Student: The target is a tail protein from metagenomes, possibly just one domain of it.

Target sequence: MAIGLESRNCVDYATLAVSSTAVGLDSASPTLTAGHTVKRAIITVETDSVRFRMDGTDPTGSEGQLLYKDDVLDFTDANYESVLKAIKFIRVTTDAALKIHYLD

Starting minibinder: MSAMLIIYSPRSIRFLVRDEDGKPVYIVLPQDGSPLEPAPVPGSGMSAEERRAVLEAFRSSPAALERLVRRRDEFRRARQ

The predicted pose of the binder on its target:
Amino acid sequence: MAIGLESRNCVDYATLAVSSTAVGLDSASPTLTAGHTVKRAIITVETDSVRFRMDGTDPTGSEGQLLYKDDVLDFTDANYESVLKAIKFIRVTTDAALKIHYLD
Amino acid sequence: MSAMLIIYSPRSIRFLVRDEDGKPVYIVLPQDGSPLEPAPVPGSGMSAEERRAVLEAFRSSPAALERLVRRRDEFRRARQ
């Protein structure tokens, strides 16, 4: 039985400013922390490069995975909620922004 | 072997997979037609040899490659 084959509802949207201090998604989005079921998250990097870590350690300008402006992260597994709560971002050079869509 | 994260960039697509110990590695699909390559995930502790082994396991899984290509095509359509 296939239910909701075209139903990819955006259940929340957020903009996260990324500056000199490592920031997480759950500090900016009540949907992620409010127990809402999120099956997919799509994140676009804007303005400038950022670094991120998913292991619970804060990234720095030189430690973490590099993302360039216009890169798109697609978290595609419904069991990624714990990773989305742990992931942290920081700027590399100048302030950047993430545009985040949470889908069910 | 399934992906938890896909990173779309103009030059490549990075497909995050985990080995049997749960250590993450990227499988990189270059947009220019170059062969798949492994890439490190900071903090994973995985050696270059271990990353190559994960790539070979990924290559032997037709379902995993098909899933990556389908996600790429969906992403490209959404941008048009």
């Amino acid at each position: 039985m296939a239910i909701g084959l075209e139903s990819r509802n955006c259940v929340d949207y957020a903009t996260l400013a990324v500056s000199s201090t490592a920031v997480g998604l759950d500090s900016a989005s009540p949907t992620l922390t409010a127990g809402h079921t999120v099956k997919r998250a799509i994140i676009t990097v804007e303005t400038d490069s950022v670094r991120f870590r998913m292991d619970g350690t804060d990234p720095t300008g030189s430690e973490g995975q590099l993302l360039y402006k216009d890169d798109v992260l697609d978290f595609t597994d419904a069991n990624y909620e714990s990773v989305l709560k742990a992931i942290k971002f920081i700027r590399v050079t100048t302030d950047a922004a993430l545009k985040i869509h949470y889908l069910d | 072997m399934s992906a938890m994260l896909i990173i779309y960039s103009p030059r490549s697509i990075r497909f995050l997979v985990r080995d049997e110990d749960g250590k993450p590695v990227y499988i990189v699909l270059p947009q220019d037609g170059s062969p798949l390559e492994p890439a490190p995930v900071p903090g994973s502790g995985m050696s270059a040899e271990e990353r190559r082994a994960v790539l070979e396991a990924f290559r032997s899984s037709p379902a995993a490659l098909e899933r990556l290509v389908r996600r790429r095509d969906e992403f490209r359509r959404a941008r048009q």

All structures and binding outcomes here are computed, not measured.

In the first trial, does swapping in M4F, Y8K and F75L change the binder's hold?

Tutor: Yes, its predicted hold weakens, and no reliable pose remains. In the parent, binder Met4 and Tyr8 pair backbone to backbone with target Thr76 and Val72, while Tyr8 and Phe75 pack against Val72. Losing two aromatic rings there may hurt, but the substitutions can't be separated.

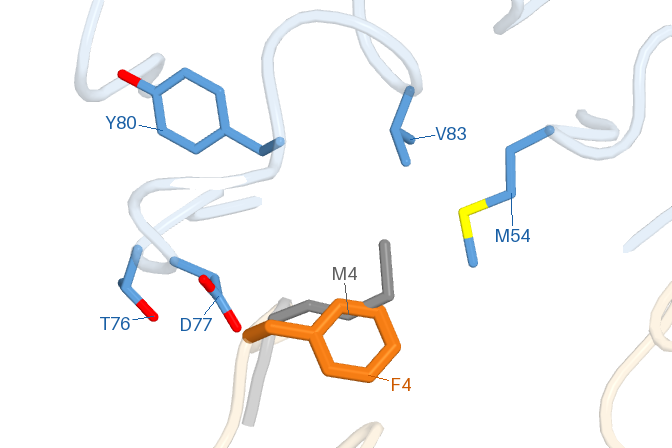
M4F near target Thr76, Asp77 and Tyr80, with the old side chain gray, the new one orange and target residues blue. Only one of the repeated predictions is pictured each time, with dashes for its possible hydrogen bonds; only those that persist from model to model count as bonds in the text.

Student: Does the R14I, Y26H variant lose affinity?

Tutor: Yes, predicted affinity falls, and the pose becomes uncertain. The parent's Arg14 forms a salt bridge with target Asp71, which isoleucine cannot do. Its Tyr26 rests against target Gln65, where histidine would offer a smaller, more polar ring.

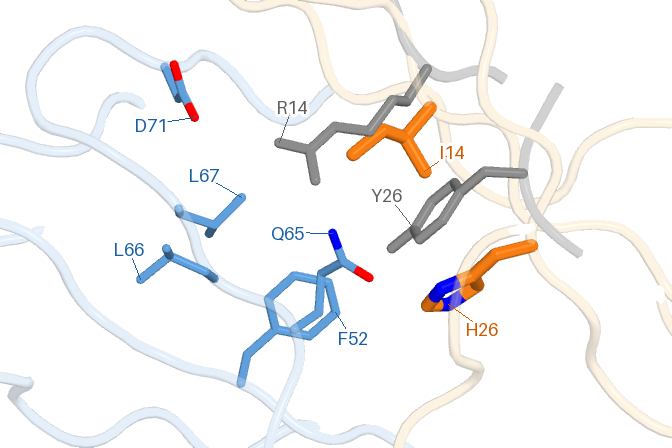
R14I and Y26H with target Gln65, Leu67 and Asp71.

Student: Briefly, what is the expected effect of L16E with Y26H?

Tutor: It is expected to diminish binding, again without a dependable pose. Binder Leu16 grazes target Met54, so glutamate might put a charge beside a greasy surface. The recurring Y26H could also be responsible.

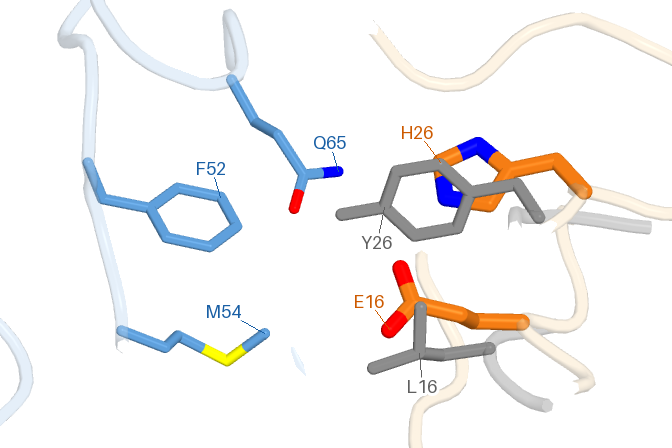
L16E and Y26H with target Phe52, Met54 and Gln65.

Student: Is I6V with G43S a neutral change?

Tutor: No, it's predicted to be detrimental, leaving the binder's placement unclear. The parent's Ile6 pairs with target Asp74 through the backbone and packs against Thr76, while its Gly43 makes no lasting contact. Those contacts don't readily explain the loss.

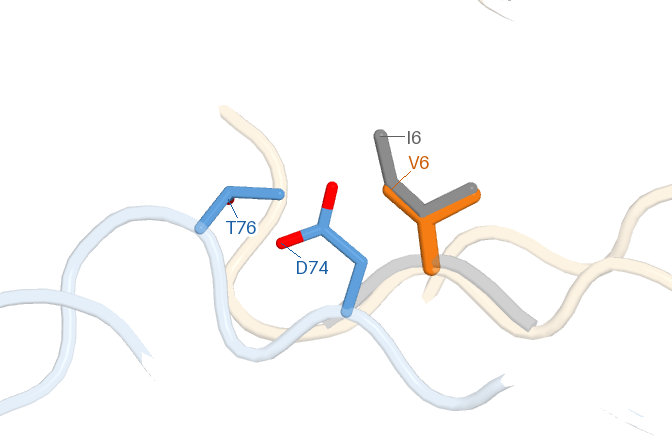
I6V beside target Asp74 and Thr76.

Student: Is I6A with E74M favourable or unfavourable?

Tutor: Neither; it looks neutral in the predictions, so the parent stays. Binder Ala6 loses the packing on target Thr76 but keeps the backbone bond to Asp74, and binder Ile7 gains contact with target Leu73. Binder position 74 has no steady contact either way. The backbone at position 6 may matter more than side-chain packing.

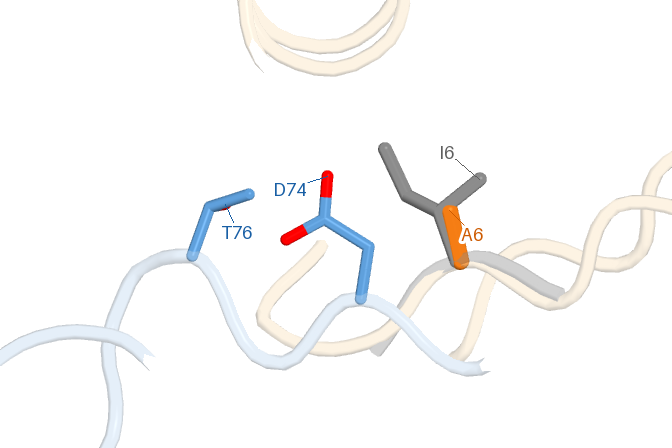
I6A beside target Asp74 and Thr76.

Student: Will V25I, P42E and S61N let the binder engage more strongly?

Tutor: Yes, more strongly, as modelled, and this becomes the parent. Binder Pro42 leans on target Gln65; Glu42 instead packs against Gly64 and hydrogen-bonds to its backbone, despite the like charge of target Glu63 nearby. Binder Ala3 and Arg14 add hydrogen bonds to target Thr76 and Leu66. The other two substitutions make no steady contact, so Glu42 is a plausible but unproven cause.

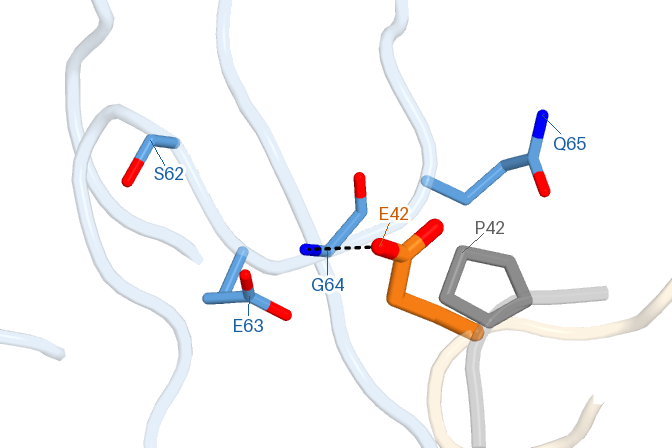
P42E near target Glu63, Gly64 and Gln65.

Student: If we swap in S9N and E42G, does the hold change?

Tutor: Yes, the predicted hold loosens, with no trustworthy pose. The parent's Ser9 hydrogen-bonds to target Asp71, and the longer asparagine may fit poorly. Glycine also removes the side chain with which Glu42 reaches target Gly64.

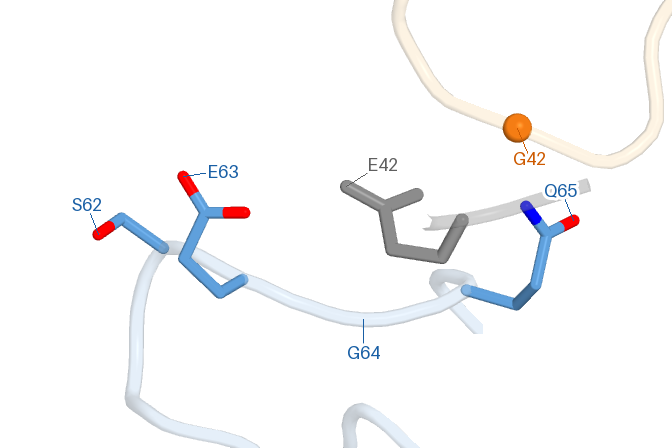
E42G near target Glu63, Gly64 and Gln65.

Student: Does the M4Y, I6Y variant lose affinity?

Tutor: Yes, computed affinity drops, and the pose is unresolved. In this parent, Met4 only brushes target Asp74 through Asp77, while Ile6 pairs with Asp74 and packs against Thr76. Two bulky rings might disturb the strand pairing.

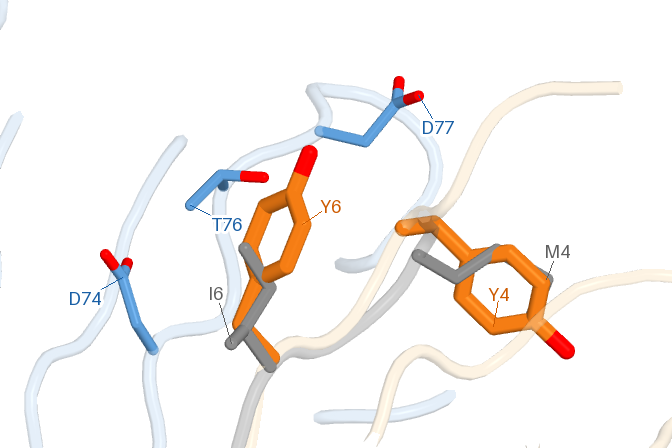
M4Y and I6Y with target Asp74, Thr76 and Asp77.

Student: What should we expect from A3V, Y26T, S47T and E74A?

Tutor: They are expected to enhance binding, and all carry forward. Binder Thr26 replaces tyrosine's packing on target Gln65 with a hydrogen bond. Arg14 also bonds to Gln65, binder Leu5 and Leu16 gain packing on target Phe52, and Glu42 leaves target Glu63 and Gly64. Val3 loses alanine's backbone bond to target Thr76, and positions 47 and 74 make no steady contact. No single substitution can take the credit.

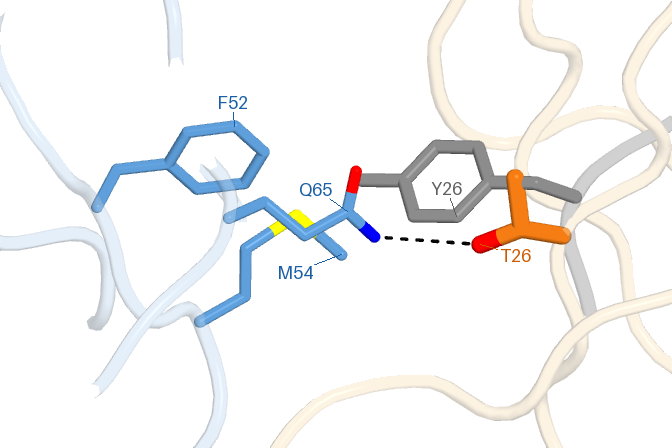
Y26T with target Phe52, Met54 and Gln65.

Student: Is Y8H with A78P neutral?

Tutor: No, it's modelled as detrimental. Binder His8 keeps the backbone bond to target Val72 but loses tyrosine's packing there. Binder position 78 has no steady contact, though proline could disrupt its helix.

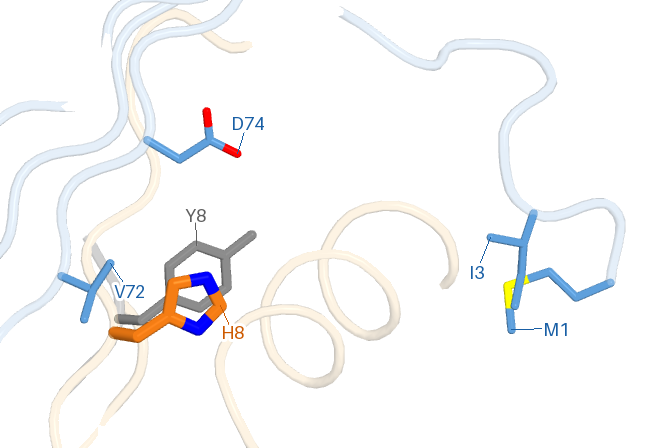
Y8H with target Ile3, Val72 and Asp74.

Student: State whether I7F, Y8H and E42G are favourable together.

Tutor: They are predicted to be strongly unfavourable, with no reliable pose. The parent's Ile7 sits against target Phe52 and Leu67, where phenylalanine may be too large. Tyr8's packing on target Val72 is also at stake, as are Glu42's contacts, now with target Arg53, Met54 and Asp55.

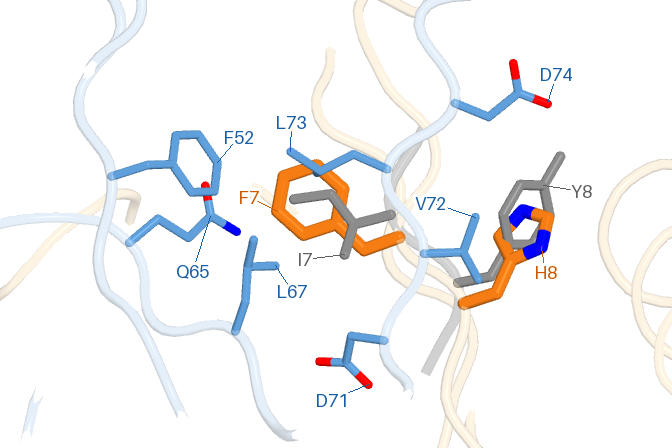
I7F and Y8H with target Phe52, Leu67 and Val72.

Student: Will P10K and T26F strengthen engagement?

Tutor: Yes, the predictions say so, and this is the new parent. Binder Phe26 trades threonine's hydrogen bond for packing on target Met54 and Gln65, which a broad nonpolar ring may suit. Lys10, like proline, only skims target Asp71. Binder Met4 and Pro40 gain backbone bonds to target Thr76 and Gln65, although Leu5 and Leu16 leave Phe52 and Arg14 releases Gln65.

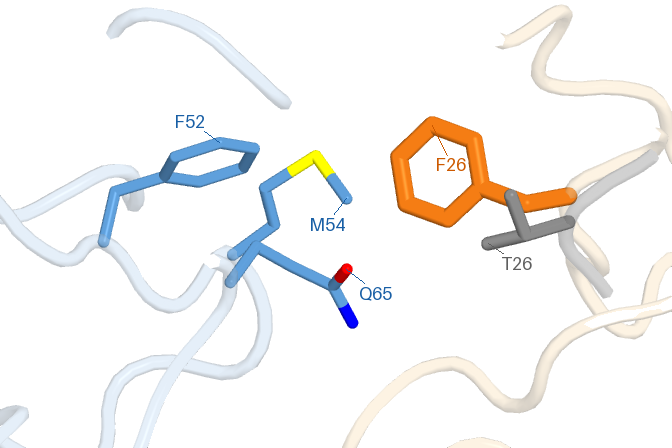
T26F with target Phe52, Met54 and Gln65.

Student: With V3T, M4R, F26M and E42Q swapped in, does the binder hold differently?

Tutor: Yes, it is predicted to lose hold. Binder Thr3 exchanges a backbone bond to target Thr76 for packing on Val83, and Arg4 loses backbone pairing with target Asp77. Met26 keeps target Gln65 but loses Met54, while Gln42 still bonds to Gln65 without packing against it. These losses may outweigh binder Leu5's new packing on Phe52 and Met54.

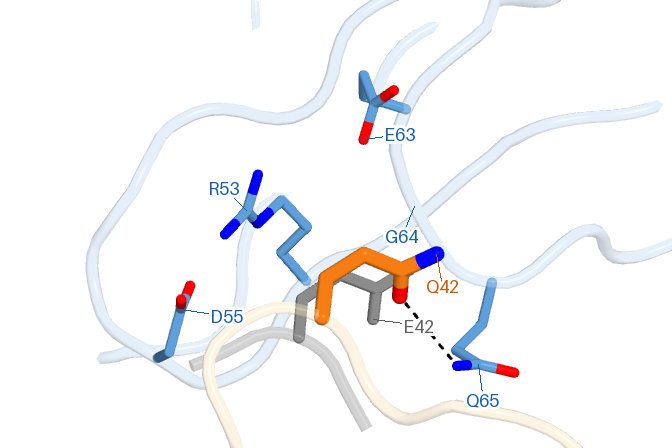
E42Q with target Arg53, Gly64 and Gln65.

Student: Does the I6L, I7L, F26M, G43D variant lose affinity?

Tutor: Yes, predicted affinity falls sharply, and no pose is dependable. The parent's Ile6 pairs with target Asp74, and Ile7 nestles against target Phe52, Leu67 and Leu73. Leucine branches differently and favours strands less. Met26 also drops the ring, and Asp43 could bring a like charge near target Asp55.

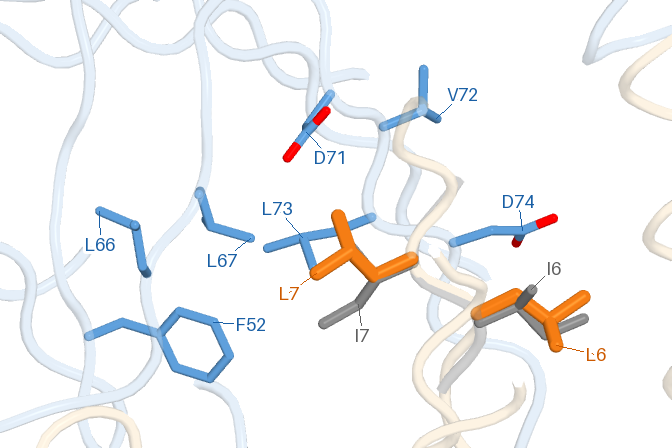
I6L and I7L with target Phe52, Leu67, Leu73 and Asp74.

Student: What is the expected effect of I13V and Q31L?

Tutor: They are expected to enhance binding, and both are kept. Neither position contacts the target steadily, before or after. Binder Met4 gains packing on target Tyr80, Phe26 loses target Met54, and Glu42 shifts its hydrogen bond from Gln65 to Met54's backbone, near Asp55. The contacts don't clearly explain the gain.

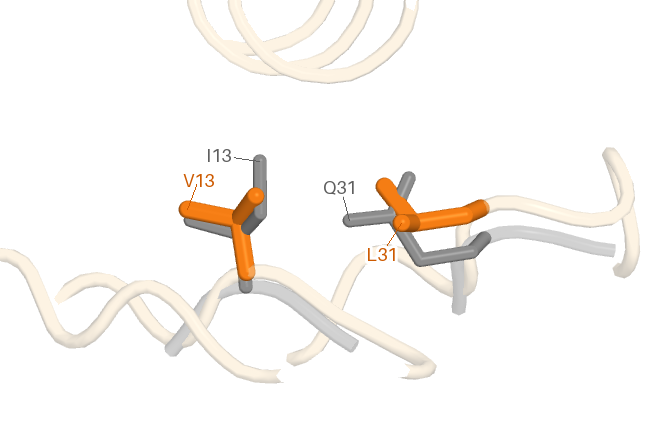
I13V and Q31L, with no target residue close enough to draw.

Student: Is Y8M with F26Q neutral?

Tutor: No, it's computed to be highly detrimental. Binder Met8 retains both pairing and packing with target Val72, while Gln26 replaces packing on target Gln65 with a hydrogen bond. Thr26 makes such a bond in an improved design, so that exchange is an incomplete explanation. Losing two rings may matter.

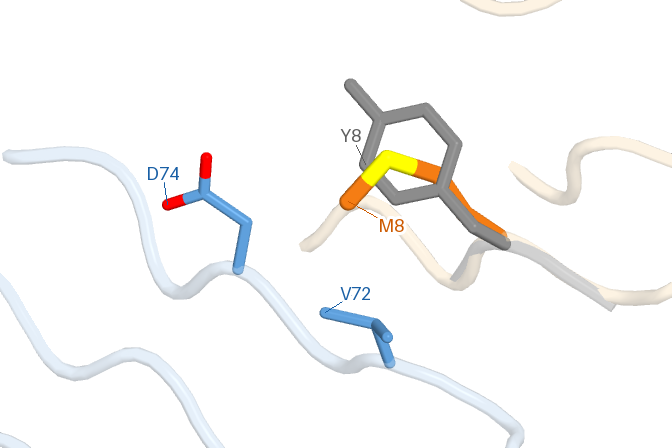
Y8M beside target Val72 and Asp74.

Student: Are V3Y, Y8L and E42Y favourable or unfavourable?

Tutor: Very unfavourable, by prediction. Binder Tyr3 loses the backbone bond to target Thr76, while Leu8 keeps tyrosine's contacts with target Val72. Tyr42 packs on target Met54 and Asp55, but gives up glutamate's hydrogen bond to Met54 and its contact with the positively charged Arg53.

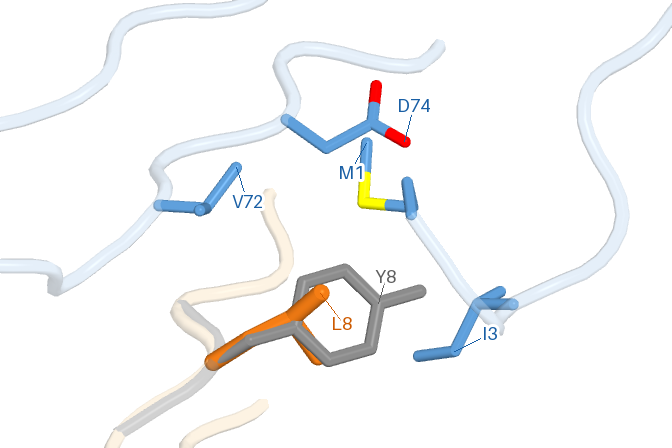
Y8L with target Ile3, Val72 and Asp74.

Student: Which design is best overall, and what does this target want?

Tutor: The parent that gains I13V and Q31L is best, with a confidently modelled interface and far better predicted binding than the start. It also carries A3V, P10K, V25I, Y26F, P42E, S47T, S61N and E74A.

Final sequence: MSVMLIIYSKRSVRFLVRDEDGKPIFIVLPLDGSPLEPAPVEGSGMTAEERRAVLEAFRSNPAALERLVRRRDAFRRARQ

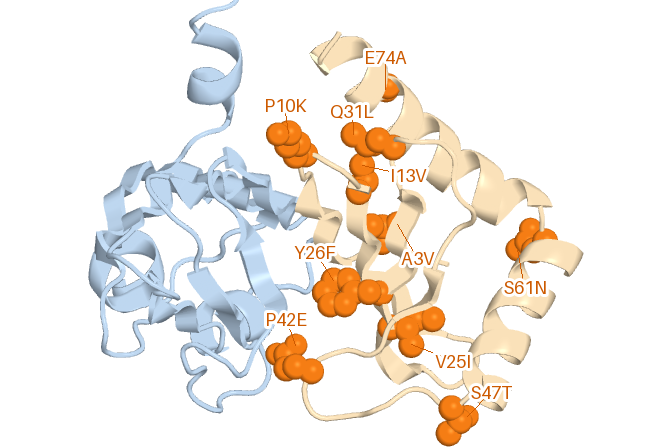
The final complex, with the target pale blue, the binder pale orange and side chains differing from the start as orange spheres.

Tutor: The predictions favour a binder strand whose positions 4, 6 and 8 pair with target Thr76, Asp74 and Val72. Nonpolar Leu5, Ile7 and Leu16 cover the target's Phe52, Met54, Leu67, Leu73 and Phe75, while Ser9 and Arg14 offer target Asp71 a hydrogen bond and a positive charge. They also favour tyrosine at binder position 8, phenylalanine at 26 against target Gln65, and glutamate at 42 beside target Arg53.

They disfavour bulky rings at binder positions 3, 4, 6 and 7, and replacing Tyr8 or Glu42. Every trial combines substitutions, however, so each preference remains an inference.